# Substitutions in an antibody Fv against UPF0235 protein glr3835

Target, UPF0235 protein glr3835 from Gloeobacterales: MRSPLPPMPDPEAFPPGAVSVDAGGITLTVWAQPRASCSEVVGWQQNAFKVRLAAPPVEGKANAECVALIAAFFGVPRRQVSLVQGQQGRHKKIRIEAPADLLLVALQKLS

Starting Fv (heavy chain H: and light chain L:, each numbered sequentially): VH: QVQLQQSGADLVRPGASVKLSCTASGFIFRVAFMHWVKQRPEQGLEWIGRITLFKRKAKYAPKFQDKATLTADTSSNTAYLQLSSLTSEDTAVYYCGRELQMNSWGQGTTLTVSS VL: DIVMTQSQKLMSTSVGDRVSITCKASQIVRRILAWYQQKPGQSPKPLIYLASRRHTGVPDRFTGSGSGTDFTLTINNVQSDDLADYFCLQAYSDIDTFGAGTKLELK

The predicted pose of the binder on its target:
Amino acid sequence: MRSPLPPMPDPEAFPPGAVSVDAGGITLTVWAQPRASCSEVVGWQQNAFKVRLAAPPVEGKANAECVALIAAFFGVPRRQVSLVQGQQGRHKKIRIEAPADLLLVALQKLS
Amino acid sequence: QVQLQQSGADLVRPGASVKLSCTASGFIFRVAFMHWVKQRPEQGLEWIGRITLFKRKAKYAPKFQDKATLTADTSSNTAYLQLSSLTSEDTAVYYCGRELQMNSWGQGTTLTVSS
Amino acid sequence: DIVMTQSQKLMSTSVGDRVSITCKASQIVRRILAWYQQKPGQSPKPLIYLASRRHTGVPDRFTGSGSGTDFTLTINNVQSDDLADYFCLQAYSDIDTFGAGTKLELK
Repeated sequence: MRSPLPPMPDPEAFPPGAVSVDAGGITLTVWAQPRASCSEVVGWQQNAFKVRLAAPPVEGKANAECVALIAAFFGVPRRQVSLVQGQQGRHKKIRIEAPADLLLVALQKLS
Repeated sequence: QVQLQQSGADLVRPGASVKLSCTASGFIFRVAFMHWVKQRPEQGLEWIGRITLFKRKAKYAPKFQDKATLTADTSSNTAYLQLSSLTSEDTAVYYCGRELQMNSWGQGTTLTVSS
Repeated sequence: DIVMTQSQKLMSTSVGDRVSITCKASQIVRRILAWYQQKPGQSPKPLIYLASRRHTGVPDRFTGSGSGTDFTLTINNVQSDDLADYFCLQAYSDIDTFGAGTKLELK
């Protein structure tokens, strides 16, 4: 008899402070590095989800690119992803409004 | 608008290899992941595997571990399925799909393996 | 691998009927289950994701229900356009698996 598959990863299975879950989705701590050669996902680094952004850190361009990249990573509409903290810094809190079950499984399979 | 355009039908002999393509538009390809699915005539759908593009990492169903190779070219936004040592059992329609629950599908590529 | 069982291979119905197509997982998949519709010569069309959420453009007569291991796709007021093959998919485990499909046809 096979054992059941493990339960969904809880947010504490990720780096401390990196993922918080609520009724409407998750909030992800993102470390954004602007002025990169291309936009890409790096993965977990220093208790954050690190991304590189091609955009310069001016006039909200890097913030808009960060939101777009995270939306594409999870495969959710752009309007469901927002920057909720860290607009002027490289450490940001990004909210994703989608069912948390789906987002946590995606993080597990993709990270 | 997300679009997945697959290569045209192919007729090949047993023992050969083939490389099927799926060209994507309408999303940021380099951070996505892509699936491949097999459907034999009048049969159901079989998941072959997925490739996660930012990690350049593929996962395969056990049945396809020694049959299929998933690759991608981010400069052309194209995912590839290579099938080796073809037999008549490989005659099928092959689909590409995008996202965790495959919310976007290509139109399919018919592969015929015949002597 | 998680086995997805669609016990009804073929279901006969009439326009206007209510039909329920079942899918049972051999292990818990929580709500990471999708439903697809496929007509002859076409690629599968996404209907339902996360067990119960309709994709954009899917009529509200299609409803998905269930969690864990037992799932149901219900079609209320069946239309002739709904005659197709229906497949479930679990994407919870490392290896995704499809059900074998259920064909819906007219009596």

All structures and binding effects described here are computed, not measured.

## Trial 1: L:R30->M/L:S93->E

L:R30 rests against target M8 and forms a salt bridge with target D101, while the L:S93 backbone hydrogen-bonds to target K109. In silico, L:R30->M/L:S93->E should lower affinity, so the starting design remains the baseline. Methionine contacts target P7 and M8, and the backbone bond persists. The lost salt bridge may be responsible, though neither substitution is tested alone.

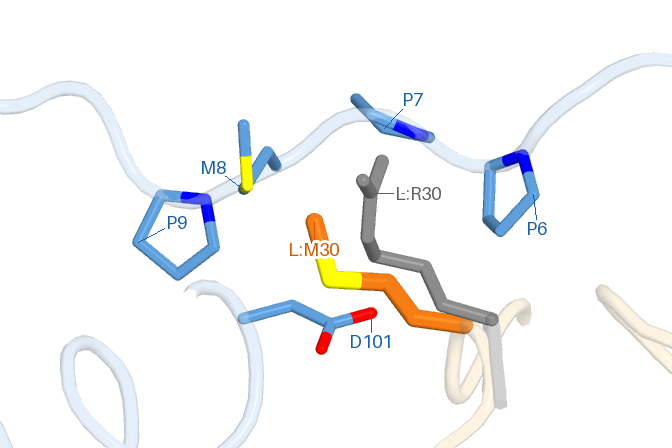
L:R30->M near target P7, M8 and D101, with the old side chain gray, the new one orange and target residues blue. These views use one predicted model apiece and draw its polar contacts as dashes; the description keeps to bonds found in a majority of the models.

## Trial 2: H:L100->D

H:L100, in CDR-H3, packs against target L102, V105 and K109. The H:L100->D variant's affinity is estimated to be far below the baseline's, and it is discarded. No reliable pose emerges, but burying a carboxylate against this largely nonpolar helix face is probably costly.

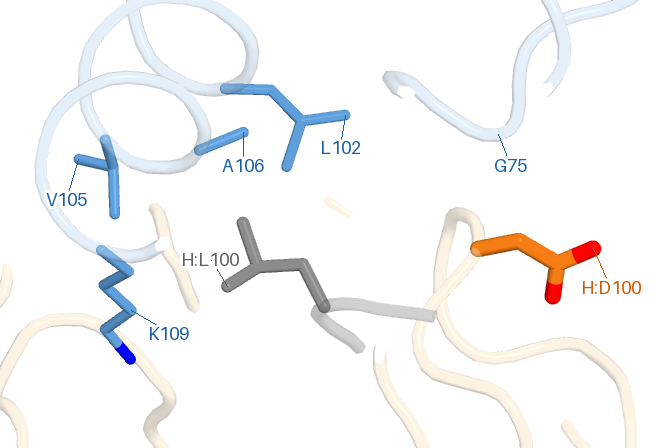
H:L100->D, overlaid on the baseline pose, near target L102, V105 and K109.

## Trial 3: L:Y92->F/L:D96->N

In CDR-L3, L:Y92 grazes target V105 and K109, and L:D96 forms a salt bridge with that lysine. L:Y92->F/L:D96->N is predicted to leave binding about unchanged and is not adopted. Phenylalanine stays peripheral and asparagine makes no lasting contact. L:D94 now pairs with target K109, which may compensate.

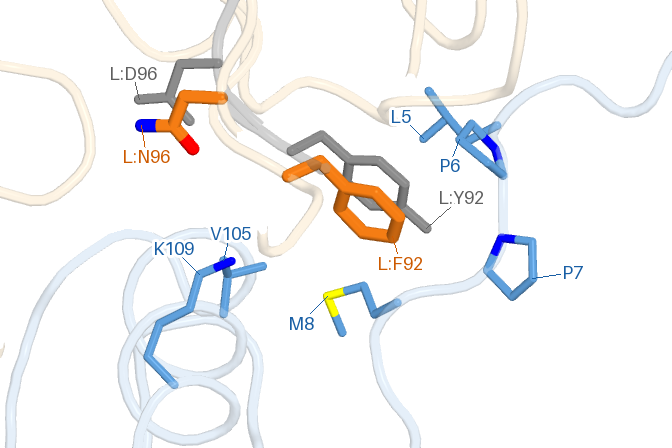
L:Y92->F/L:D96->N near target P7, V105 and K109.

## Trial 4: L:D96->W

L:D96->W replaces the same partner of target K109 with a bulky aromatic. Should the binder carry it, affinity is expected to fall, so the baseline stands. The pose is uncertain, but tryptophan may crowd a site that accommodates asparagine.

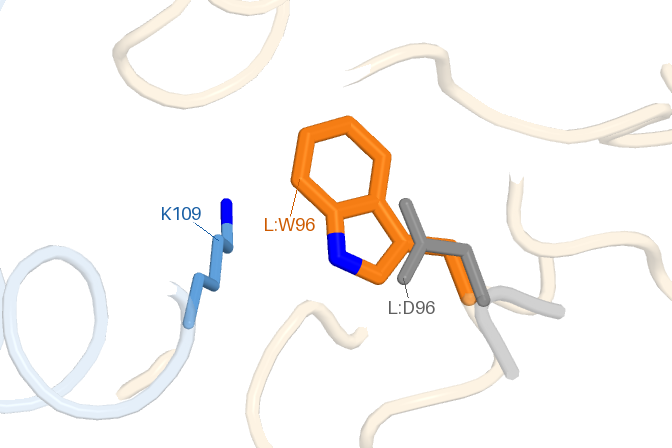
L:D96->W beside target K109.

## Trial 5: L:I32->P

L:I32, in CDR-L1, lies against target D101 and V105. As modelled, L:I32->P makes the Fv bind worse, and it is dropped. Proline only brushes target V105 and may also distort the loop backbone.

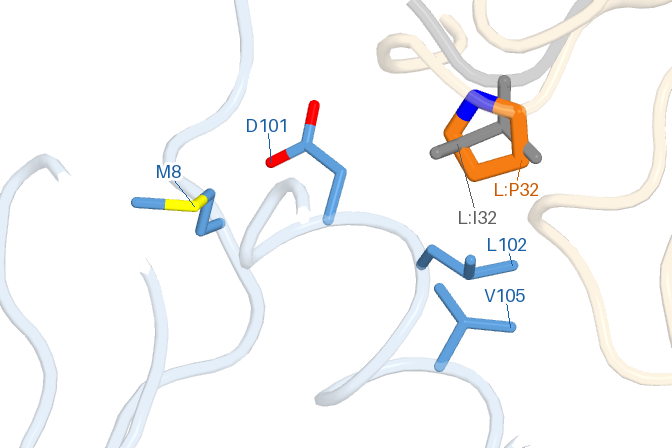
L:I32->P near target D101, L102 and V105.

## Trial 6: H:I28->R

H:I28, in CDR-H1, contacts L69 and A72 on a target helix. In silico, H:I28->R should raise affinity, and the variant becomes the baseline. Arginine keeps both contacts and adds a salt bridge to target E65. Its long chain plausibly covers the nonpolar patch while delivering a complementary charge.

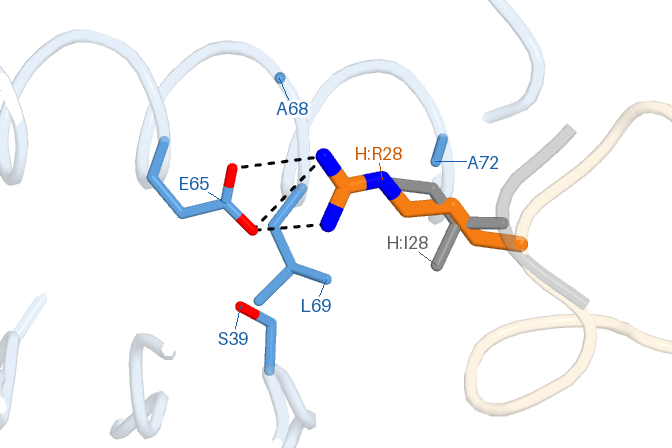
H:I28->R near target E65, L69 and A72.

## Trial 7: H:R28->I/L:Y92->L

H:R28 engages target E65, L69 and A72, while L:Y92 now hydrogen-bonds to the target P7 backbone and contacts target P9 and V105. Affinity with H:R28->I/L:Y92->L is estimated to be lower, and the baseline is kept. Isoleucine retains only target A72, and leucine skims target V105 and K109. Undoing the previous gain probably contributes, but the leucine's share is unresolved.

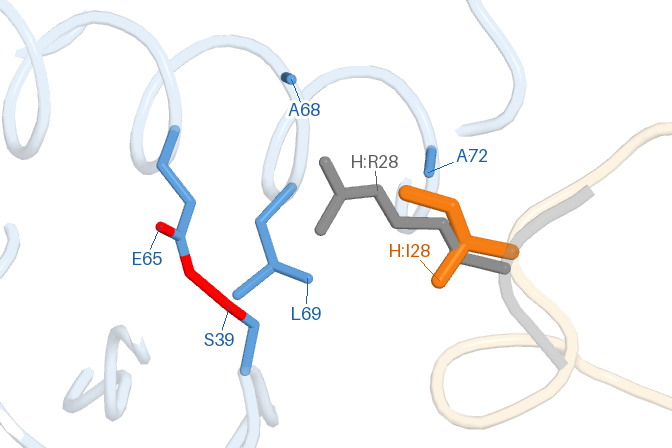
H:R28->I near target E65, L69 and A72.

## Trial 8: L:R53->K

L:R53, in CDR-L2, leans on target P99. L:R53->K is predicted to leave binding essentially unchanged and is not retained. Lysine scarcely reaches the proline, suggesting that this contact contributes little.

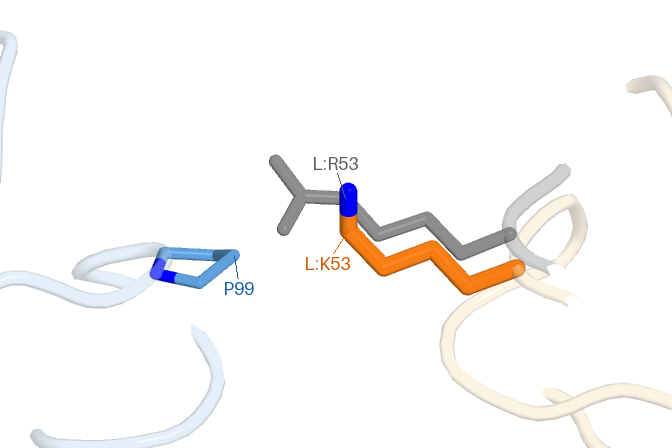
L:R53->K beside target P99.

## Trial 9: H:K55->G

H:K55, in CDR-H2, makes marginal contact with target V42 and L110. Should the binder carry H:K55->G, affinity is expected to hold steady, and the baseline stays. Glycine has no persistent contact, so the lysine side chain appears dispensable.

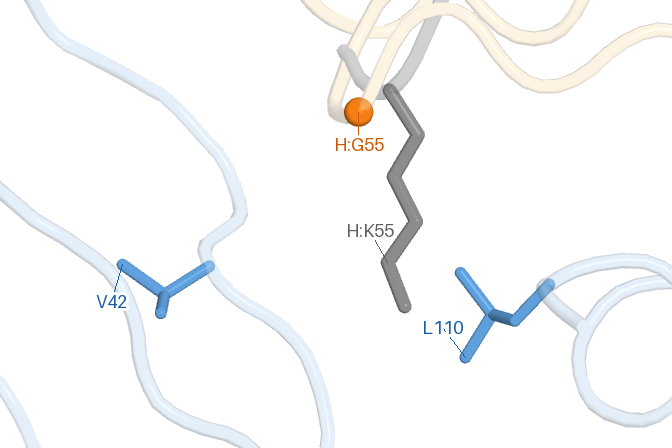
H:K55->G near target V42 and L110.

## Trial 10: L:R31->S/L:I32->V

L:R31 forms a salt bridge with target D101, and L:I32 packs against target D101 and L102. As modelled, L:R31->S/L:I32->V makes the Fv bind better, and both substitutions enter the baseline. Serine hydrogen-bonds to target D101, while valine lightly touches target D101 and V105. These sparser contacts do not explain the gain, although smaller side chains might let the loop settle more easily.

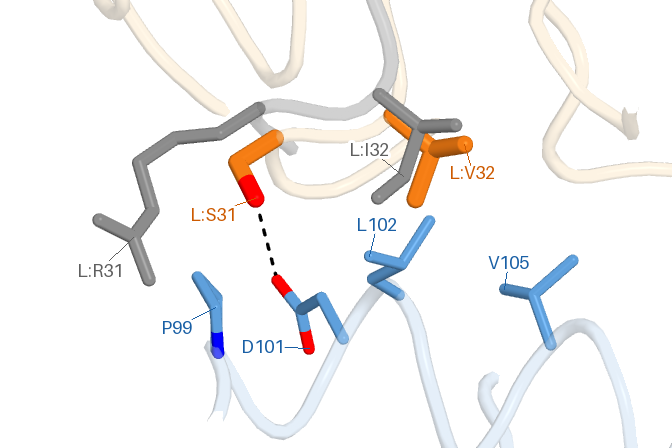
L:R31->S/L:I32->V near target D101, L102 and V105.

## Trial 11: L:S31->R/L:Y92->F

L:S31 hydrogen-bonds to target D101, and L:Y92 to the target P7 backbone. In silico, L:S31->R/L:Y92->F should not appreciably alter affinity, and it is set aside. Both bonds give way to glancing contacts, so neither seems essential. This hints that L:V32 matters more to the preceding gain, though no variant isolates it.

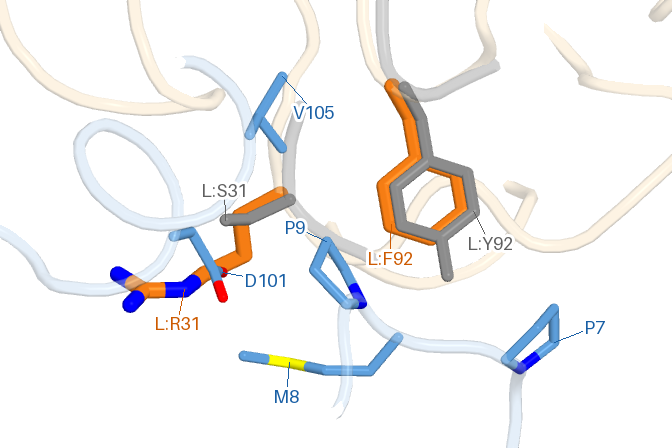
L:S31->R/L:Y92->F near target P7, D101 and V105.

## Trial 12: H:F54->P

H:F54, in CDR-H2, sits against the hydrophobic target residues V41, F73 and L110. The H:F54->P variant's affinity is estimated to exceed the baseline's, and it is carried forward. Proline keeps these contacts, while H:T52 gains a hydrogen bond to the target K109 backbone and packs against target L110. The compact, rigid ring may shape the loop for a closer fit.

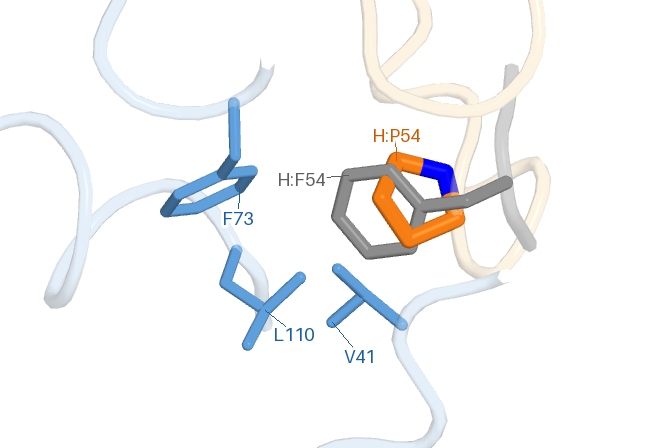
H:F54->P near target V41, F73 and L110.

## Trial 13: L:Y92->W

L:Y92 bonds to the target P7 backbone and rests on target P9. L:Y92->W is predicted to leave binding much the same, so tyrosine stays. Tryptophan contacts target P9 and V105, perhaps offsetting the lost hydrogen bond with extra packing.

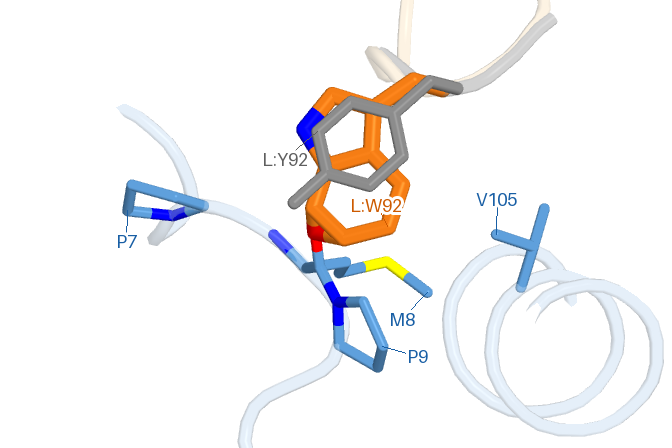
L:Y92->W near target P7, P9 and V105.

## Trial 14: L:D94->K

L:D94 only grazes target K109 in the baseline. Should the binder carry L:D94->K, affinity is expected to hold steady, and the substitution is not kept. Lysine is equally peripheral, which probably explains why charge reversal is tolerated.

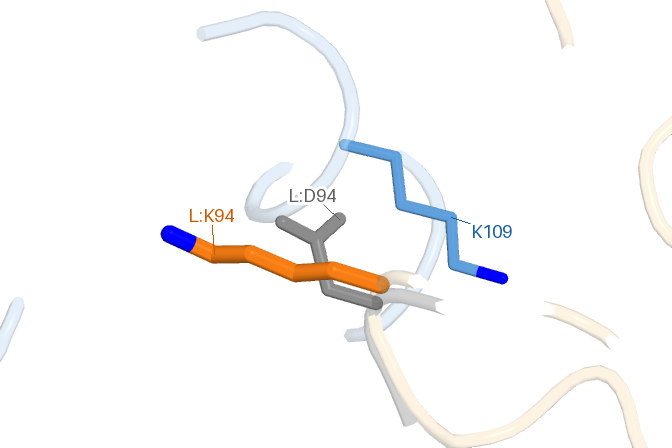
L:D94->K beside target K109.

## Trial 15: H:R30->F

H:R30, in CDR-H1, lies against C38 in a target loop. As modelled, H:R30->F makes the Fv bind far worse, and it is rejected. Phenylalanine merely brushes target S39. Neighbouring H:F29 gains contacts with target S39, E65 and A68, while H:R28 loses target A72 and H:V31 loses target A72 and F73. This suggests an unfavorable shift of the whole CDR.

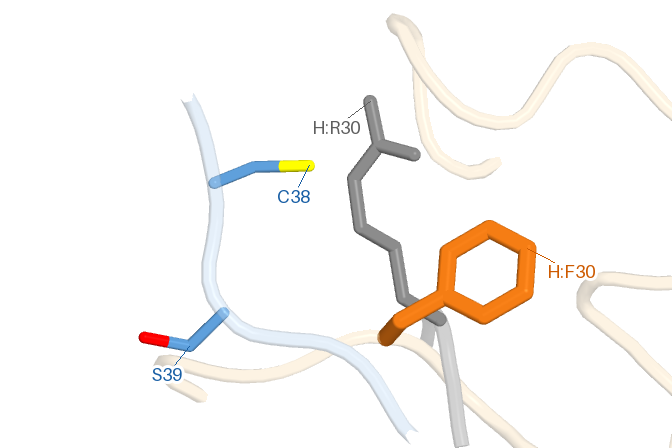
H:R30->F near target C38 and S39.

## Trial 16: H:R28->L/L:Y92->F

H:R28 engages target E65, L69 and A72, and L:Y92 engages target P7 and P9. In silico, H:R28->L/L:Y92->F should leave affinity about level, and the baseline stands. Leucine contacts target A72, and phenylalanine target M8. The salt bridge to target E65 thus appears dispensable in this setting, and the contacts do not explain the difference from trial 7.

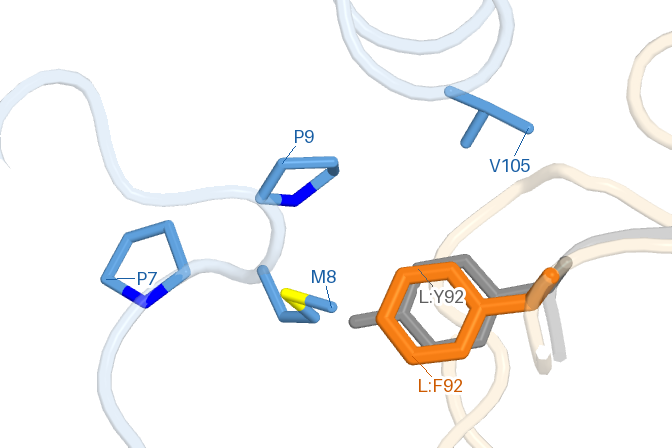
L:Y92->F near target P7, M8 and P9.

## Trial 17: H:T52->I

H:T52, in CDR-H2, bonds to the target K109 backbone and touches target L110. The H:T52->I variant's affinity is estimated to be close to the baseline's, so threonine stays. Isoleucine packs against both residues, possibly trading the hydrogen bond for nonpolar contact.

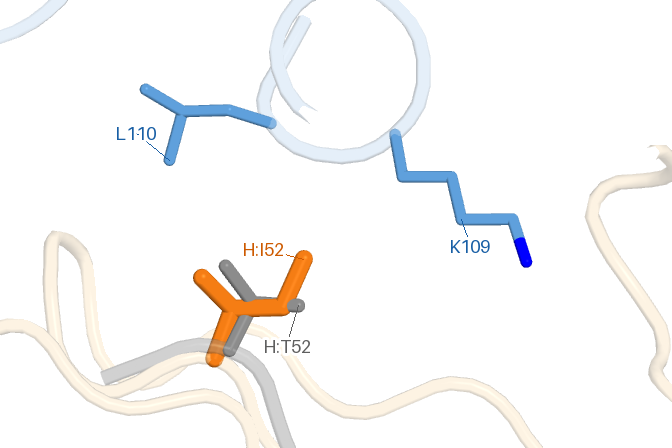
H:T52->I near target K109 and L110.

## The resulting design

The best design carries H:I28->R/H:F54->P/L:R31->S/L:I32->V. It has a confidently modelled interface and is predicted to bind far better than the starting Fv.

Its sequence: VH: QVQLQQSGADLVRPGASVKLSCTASGFRFRVAFMHWVKQRPEQGLEWIGRITLPKRKAKYAPKFQDKATLTADTSSNTAYLQLSSLTSEDTAVYYCGRELQMNSWGQGTTLTVSS VL: DIVMTQSQKLMSTSVGDRVSITCKASQIVRSVLAWYQQKPGQSPKPLIYLASRRHTGVPDRFTGSGSGTDFTLTINNVQSDDLADYFCLQAYSDIDTFGAGTKLELK

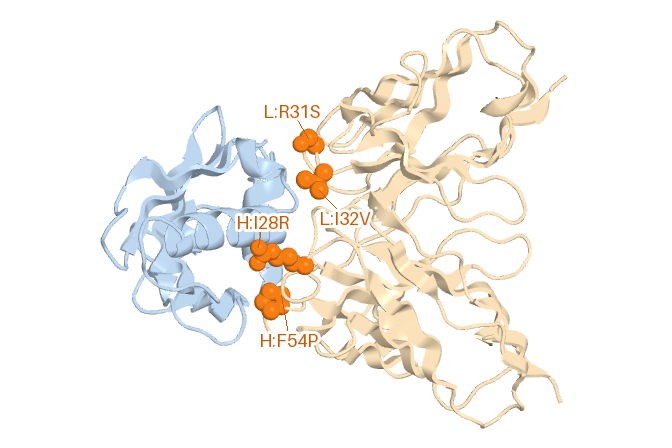
The final complex, with the target pale blue, the binder pale orange and side chains that differ from the start as orange spheres.

On the heavy chain, the predictions favor nonpolar contact with the target's hydrophobic surfaces: H:L100 against target V105 and A106, and a compact H:P54 against target V41, F73 and L110. Arginine is preferred to isoleucine at H:28, near target E65, although leucine is tolerated alongside L:Y92->F.

On the light chain, they favor the smaller L:S31 and L:V32 together, with charge partners for target D101 and K109, supplied by L:R30 and L:D96. L:92 accepts any of the aromatics tried, and H:52, H:55, L:53 and L:94 show some latitude.

The predictions argue most strongly against aspartate at H:100 and phenylalanine at H:30. They also disfavor proline at L:32, tryptophan at L:96, and the pairs L:R30->M/L:S93->E and H:R28->I/L:Y92->L.